Researcher: The surface our nanobody covers is a mostly helical face of the bacterial small ribosomal subunit protein bS20, with hydrophobic side chains bordered by charged ones.

Target: MPNTKSAKKRARQAEKRRIRNRSIRSYTKTMVKKVIKGVDEGIPREELEARIRDAVKAIDKAVSKGVYHRNEGARRKSRLMAYVNKHYKPGEEAA

Starting nanobody: QVQLVESGGGLVQPGRSLRLSCAASGYTISGRTSAWYRQAPGKQRELVASIFSTGFTLYADSVKGRFTISRDNGKNTVYLQMNSLKPEDTAVYYCNVDFNEYWGQGTQVTVSS

Predicted structure:
Amino acid sequence: MPNTKSAKKRARQAEKRRIRNRSIRSYTKTMVKKVIKGVDEGIPREELEARIRDAVKAIDKAVSKGVYHRNEGARRKSRLMAYVNKHYKPGEEAA
Amino acid sequence: QVQLVESGGGLVQPGRSLRLSCAASGYTISGRTSAWYRQAPGKQRELVASIFSTGFTLYADSVKGRFTISRDNGKNTVYLQMNSLKPEDTAVYYCNVDFNEYWGQGTQVTVSS
Repeated sequence: MPNTKSAKKRARQAEKRRIRNRSIRSYTKTMVKKVIKGVDEGIPREELEARIRDAVKAIDKAVSKGVYHRNEGARRKSRLMAYVNKHYKPGEEAA
Repeated sequence: QVQLVESGGGLVQPGRSLRLSCAASGYTISGRTSAWYRQAPGKQRELVASIFSTGFTLYADSVKGRFTISRDNGKNTVYLQMNSLKPEDTAVYYCNVDFNEYWGQGTQVTVSS
């Protein structure tokens, strides 16, 4: 007869991983959205840099935890920086 | 007049090193984000490395561990040290300062046996 305790343990572990992965993915998307919103609003350079750092760290953590494949993490960072490079206009505070 | 002048490109064999320089004039790079992008024939321009005002660096995964971006504020110059070059690194390399504001004309890097 199959071992129902072993099957129940595997099911609980799989659900834990699913919940964790969804949370990591959601947090990562939130950090990326903060960068995009800051670009669209023209926030100061220092604040934008901090948001980019946070988003990159979130993407790298998601890759480290297996939520994103390595190639997906690289693609997301590349698209984020392409968006910033294309749309961000630094203010007149160059002085 | 803002100018970014890249130098250091060339033809090299796989496994060798090159150091790219981007000298800025008419604009102070201190306190600004600087970056290197590259574009191979038939491909989209892609980020290679960024160095932020605070010194935080970001690298494309394909170059991490092989390339190092750095900045010398006294010389108003950004560098890209490229070690262990591969044929896949062949591209025109562009210096970029202040996100999308200033771009150099590009320098060709060719890695071929």

Numbering is sequential along each chain, not an antibody scheme. How does the binder sit?

Modeller: Its CDR2 and framework lie against target E49, I52, V56 and M81, while CDR3 reaches target R45, L48, V84, N85 and Y88. All structures and binding changes here are computed, not measured. Each variant is built on the incumbent, the best design so far, and compared with it.

Researcher: Does F99M with N100G make a better binder?

Modeller: No, a poorer one is predicted. In CDR3, F99 packs against target L48, V84 and Y88, and N100 hydrogen-bonds to the backbone of target N85 and K86. The variant has no reliable pose, so its contacts cannot explain the loss.

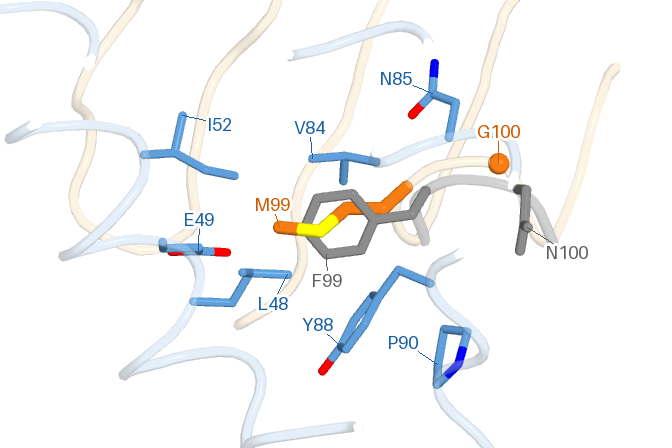
F99M and N100G near target L48, V84, N85 and Y88, with old side chains gray, new ones orange and target residues blue, as in all close-ups. These views use one predicted model apiece and draw its polar contacts as dashes; a bond that most other predictions lack is treated as absent in the text.

Researcher: What is your estimate for Y27T with F99M?

Modeller: It weakens binding greatly, by this estimate, and again no pose is dependable. Y27 in CDR1 has no lasting target contact, so suspicion falls on the shared edit: flexible methionine may replace a flat ring poorly.

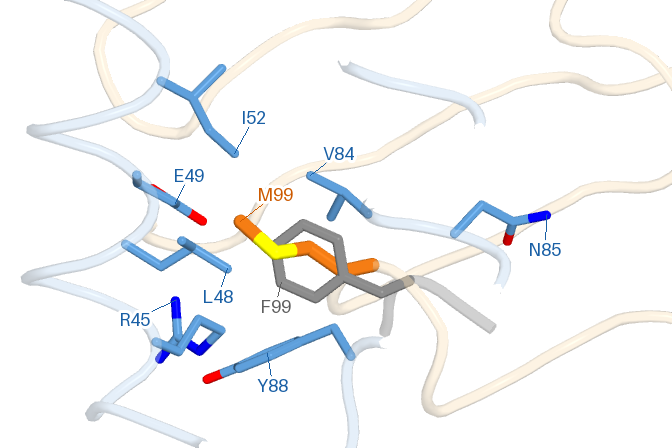
F99M beside target L48, V84 and Y88.

Researcher: Does the T33A, N100G variant bind less well?

Modeller: No, it is predicted to bind better and becomes the incumbent. CDR1 position 33 gives up a hydrogen bond to target E49, and G100 only grazes target N85. However, binder F52 gains target M81, and F99 gains target E49 and I52. The smaller side chains may let both rings settle closer.

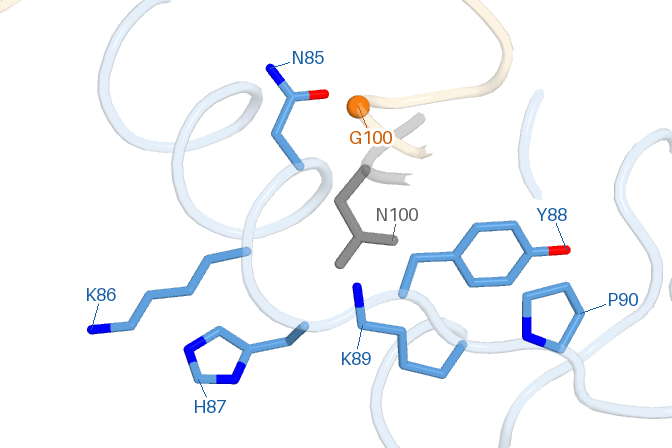
N100G beside target N85 and K86.

Researcher: Is binding impaired by F52Y with G100P?

Modeller: Yes, severely in the model, with no trustworthy pose. F52 in CDR2 rests on target E49, I52 and M81, where an added hydroxyl may be hard to bury. Proline could also constrain CDR3 near target N85.

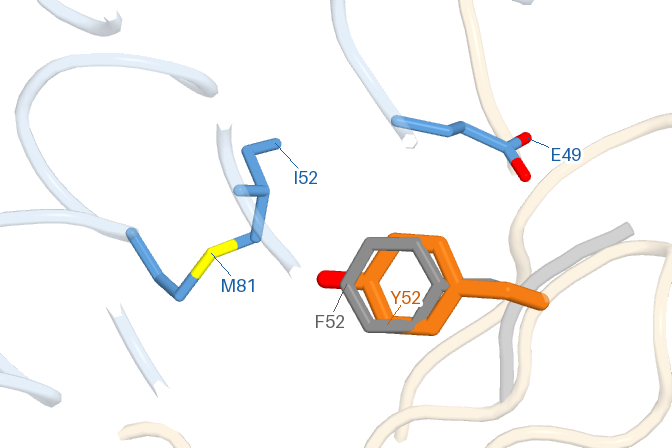
F52Y near target E49, I52 and M81, overlaid on the incumbent's pose.

Researcher: Is A33G with F99L an improvement?

Modeller: No, it is a far poorer binder by prediction, and cannot be placed with confidence. A33 only brushes target E49, but F99 now spans the hydrophobic patch from target L48 to Y88. Glycine may loosen CDR1, or leucine may cover too little.

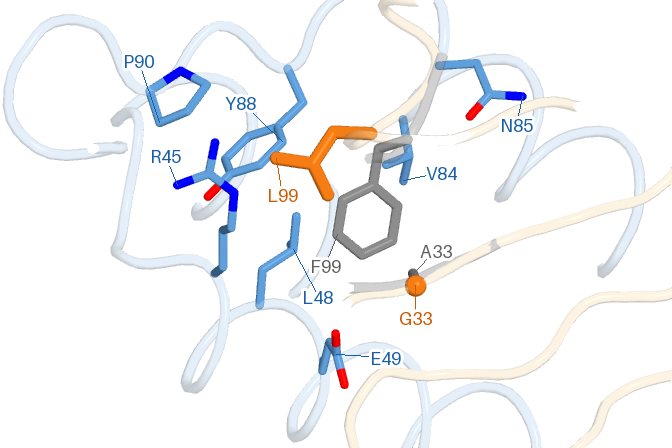
A33G and F99L near target L48, E49 and Y88, overlaid on the incumbent's pose.

Researcher: Which way do R32E and G100D move binding?

Modeller: They weaken it, by this estimate. R32 in CDR1 lies against target R45 despite their like charges, but glutamate forms no salt bridge there. The binder docks differently, with E32 grazing target S78 and D100 pairing with target K77, close to the like-charged target D60.

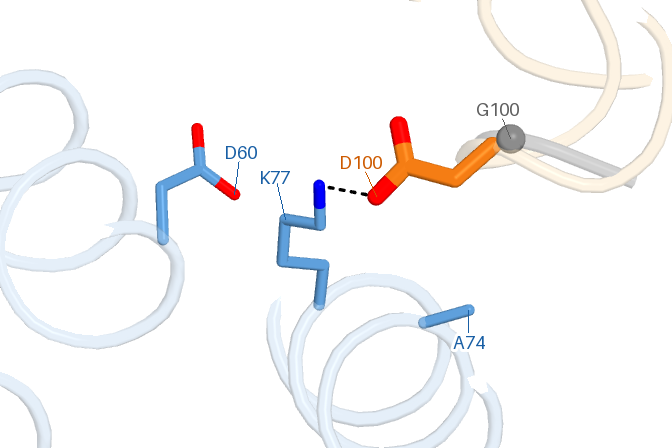
G100D near target D60 and K77, with the incumbent overlaid on the variant's pose.

Researcher: Does R32E with S53N bind less well?

Modeller: Yes, much less well in the prediction, with no settled pose. S53 in CDR2 hydrogen-bonds to target E49 through both backbone and side chain. The longer asparagine may spoil that geometry, though R32E could contribute.

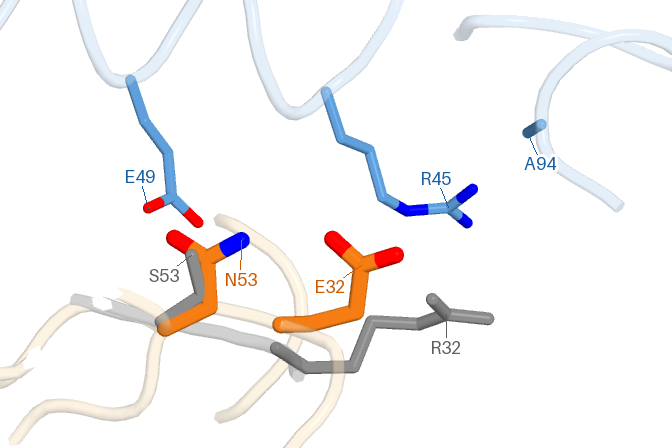
R32E and S53N near target R45 and E49, overlaid on the incumbent's pose.

Researcher: Do F52Y and L58Q impair binding?

Modeller: Yes, heavily, as modelled. These CDR2 positions cover target I52, V56 and M81. In the variant's different pose, Y52 hydrogen-bonds to target R45 and Q58 lies on target P90. More polar side chains seem ill suited to the original greasy surface.

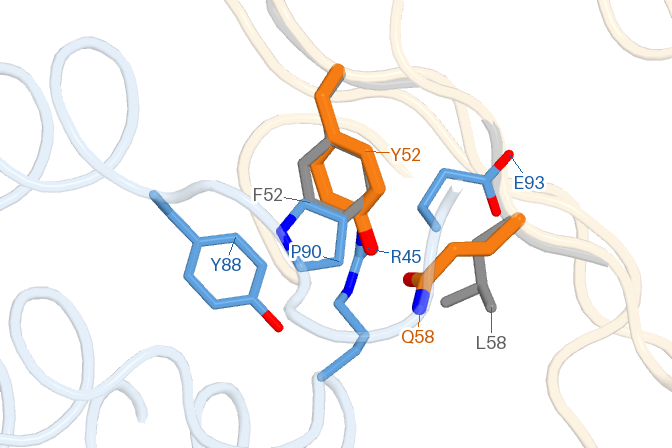
F52Y and L58Q near target R45, Y88 and P90, with the incumbent overlaid on the variant's pose.

Researcher: Does T54Q with E101A give a better binder?

Modeller: Yes, a better one is predicted, and it takes over as incumbent. Q54 in CDR2 skims target R53 as well as the E49 that threonine reached. Position 101 in CDR3 makes no stable contact before or after. These contacts do little to explain the gain.

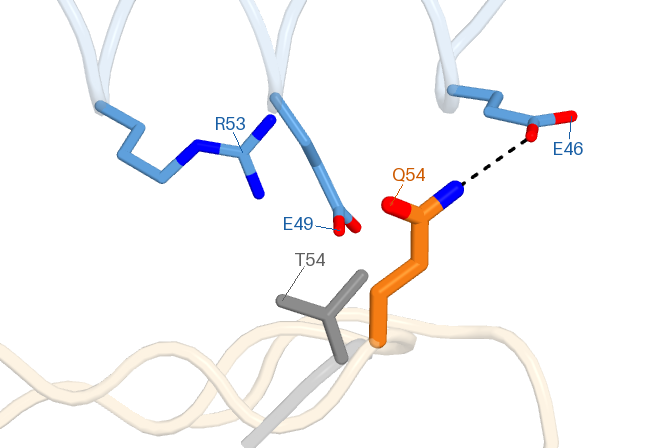
T54Q beside target E46, E49 and R53.

Researcher: How do you estimate R32Q with F56V?

Modeller: It weakens binding, by this estimate. Q32 scarcely reaches target R45. In CDR2, valine keeps the contact with target R53 but loses target V56, and binder F52 and L58 both leave target M81. Reduced packing plausibly outweighs relief from charge repulsion and a new salt bridge from binder K64 to target D60.

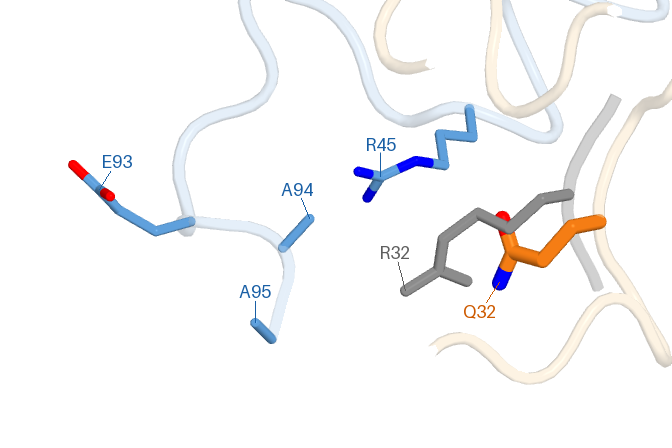
R32Q beside target R45.

Researcher: Does the Q54G, F99L variant bind less well?

Modeller: No, about as well in the model, and the incumbent stays. G54 loses a light touch on target R53, while L99 keeps only target V84 and Y88. Leucine is therefore tolerable here, so the earlier F99L loss may reflect A33G or the different background.

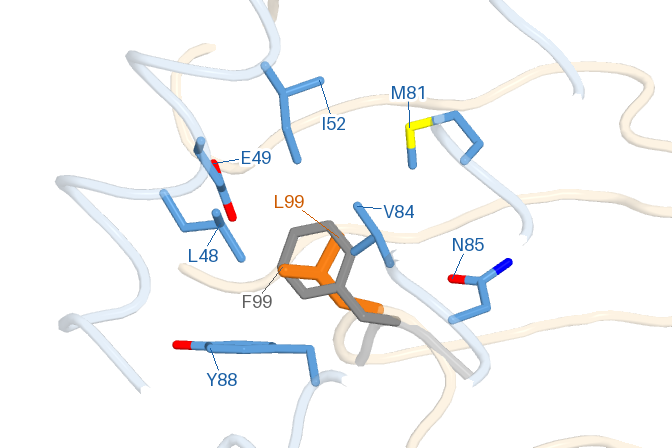
F99L near target L48, V84 and Y88.

Researcher: Is binding impaired by R32F with Q54Y?

Modeller: Yes, the prediction has it impaired. F32 still lies against target R45, without the repulsion, and Y54 trades glancing contacts for packing and a hydrogen bond with target E46. That looks favorable, so the contacts leave the loss unexplained.

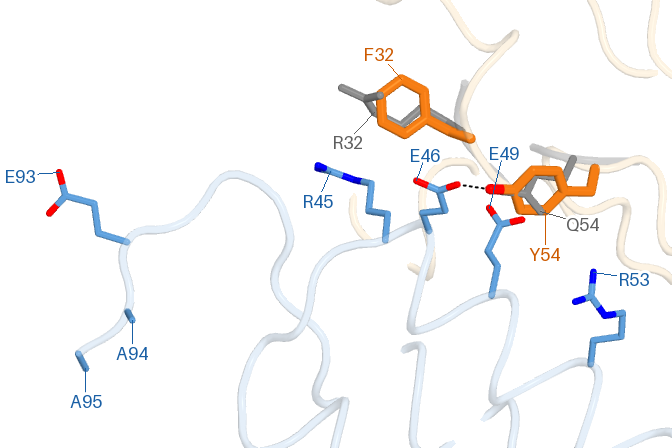
R32F and Q54Y near target R45, E46 and R53.

Researcher: Is F56Y with D98G the better binder?

Modeller: No, it is predicted to be much poorer. Y56 keeps target V56 but leaves target R53. Glycine removes the salt bridge from D98 in CDR3 to target R45, and binder R32 stops packing there too. That charge pair may matter most, though neither edit is isolated.

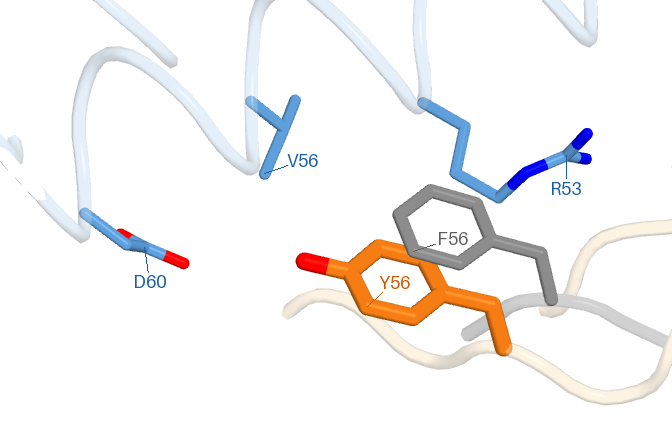
F56Y near target R53 and V56.

Researcher: What is the estimate for F56W with G100A?

Modeller: It strengthens binding, by this estimate, giving a new incumbent. W56 keeps target R53 and exchanges target V56 for I52; a broad indole suits both an arginine and a hydrophobic neighbor. A100 packs against target N85, which glycine only grazed. Either or both could account for the gain.

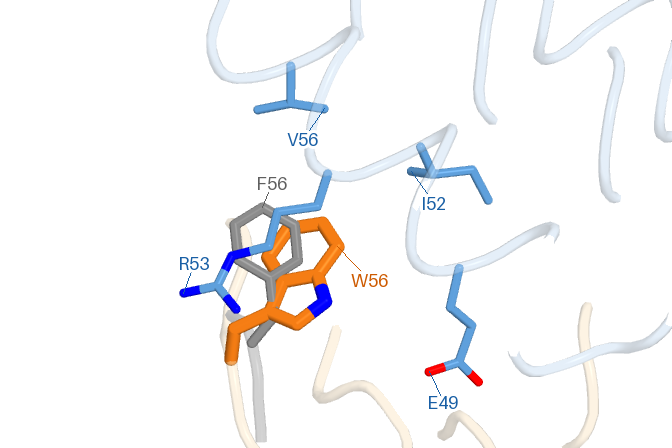
F56W beside target I52, R53 and V56.

Researcher: Does A33K with S53K bind less well?

Modeller: Yes, far less well by prediction, with no credible pose. Both positions adjoin target E49, so lysine might seem complementary. But long chains may not fit there, and the serine hydroxyl is lost.

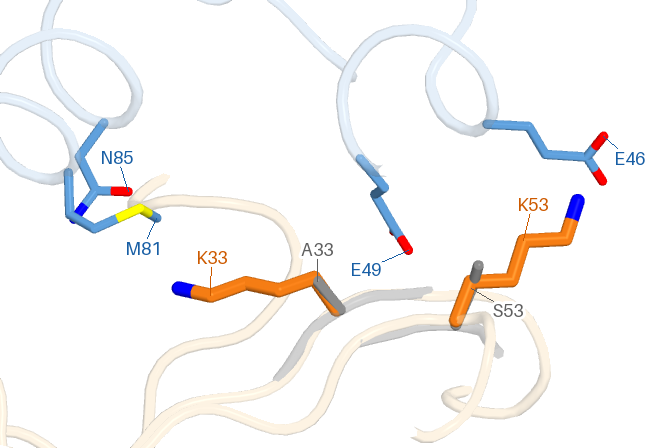
A33K and S53K near target E46 and E49, overlaid on the incumbent's pose.

Researcher: Do R32D and F52N impair binding?

Modeller: Yes, sharply in the model, and the pose is uncertain. Aspartate is much shorter than the arginine lying along target R45, and small, polar asparagine probably cannot replace a ring over target I52 and M81.

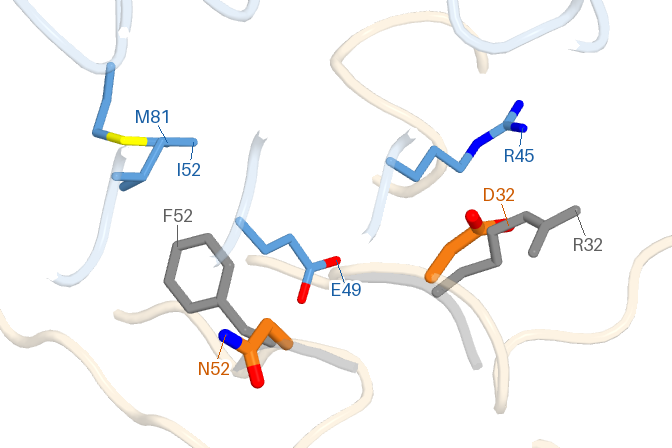
R32D and F52N near target R45, I52 and M81, overlaid on the incumbent's pose.

Researcher: Does A33F with D98P make a better binder?

Modeller: No, a far poorer one is expected. F33 reaches target M81, but binder F99 loses that residue and target E49, suggesting that the rings compete for room. P98 meets target E93 and forfeits the salt bridge to target R45.

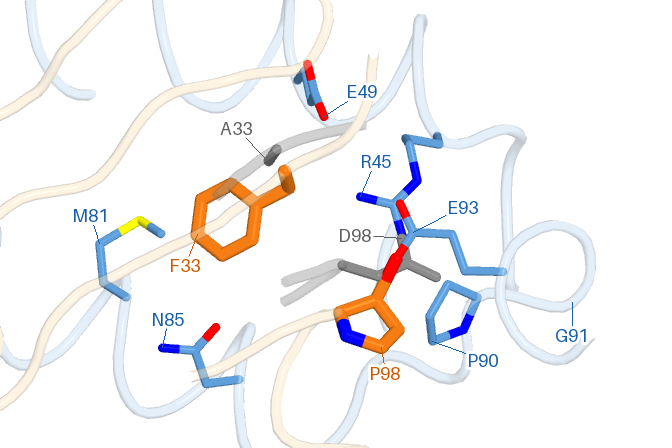
A33F and D98P near target R45, M81 and E93.

Researcher: How would F52L with D98N affect binding?

Modeller: It weakens it greatly, by this estimate, leaving no reliable pose. Leucine stays hydrophobic but offers target I52 and M81 no flat face. Asparagine keeps aspartate's shape without the charge that pairs with target R45. Either could be costly.

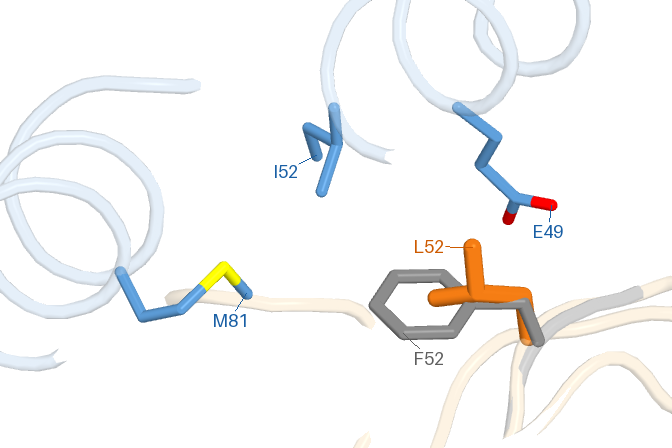
F52L near target E49, I52 and M81.

Researcher: Does the S53Y, L58F variant bind less well?

Modeller: Yes, much less well, as modelled. Y53 loses the hydrogen bonds to target E49, and F58 keeps target M81 but not V56. The pose shifts, and binder F99 leaves target E49 and I52. Added bulk probably disturbs the fit.

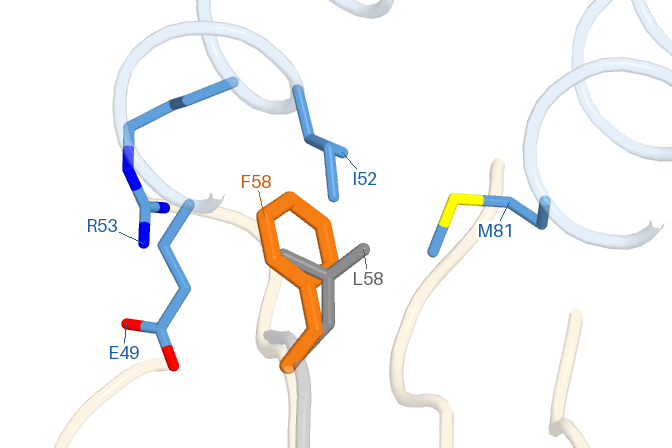
L58F near target I52, R53 and M81, with the incumbent overlaid on the variant's pose.

Researcher: Which design comes out best overall?

Modeller: The one carrying T33A, T54Q, F56W, N100A and E101A. It is predicted to bind far better than the start, with a confidently modelled interface.

Final nanobody: QVQLVESGGGLVQPGRSLRLSCAASGYTISGRASAWYRQAPGKQRELVASIFSQGWTLYADSVKGRFTISRDNGKNTVYLQMNSLKPEDTAVYYCNVDFAAYWGQGTQVTVSS

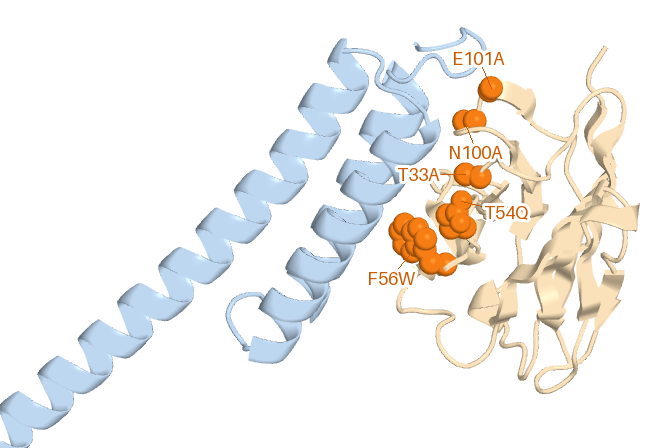
The whole final complex, with the target pale blue, the binder pale orange and side chains that differ from the start as orange spheres.

Researcher: What does this target want from a binder?

Modeller: Every edit comes paired, so single positions are inferences. The predictions favor hydrophobic cover of target L48, I52, V56, M81, V84 and Y88, supplied by binder F52, L58 and F99, with leucine tolerable at 99 in one setting. They also favor a broad ring, W56, against target I52 and R53, and alanine at binder positions 33 and 100.

Around that core, they favor small, polar S53 hydrogen-bonding to target E49 and acidic D98 pairing with target R45. Framework D61 pairs with target K77, though no variant tests it. Binder R32 is best kept despite its charge, since every variant replacing it is predicted to bind worse. The changes to avoid are bulk at 33 or 53, polar groups at 52 or 58, and loss of the charge at 98.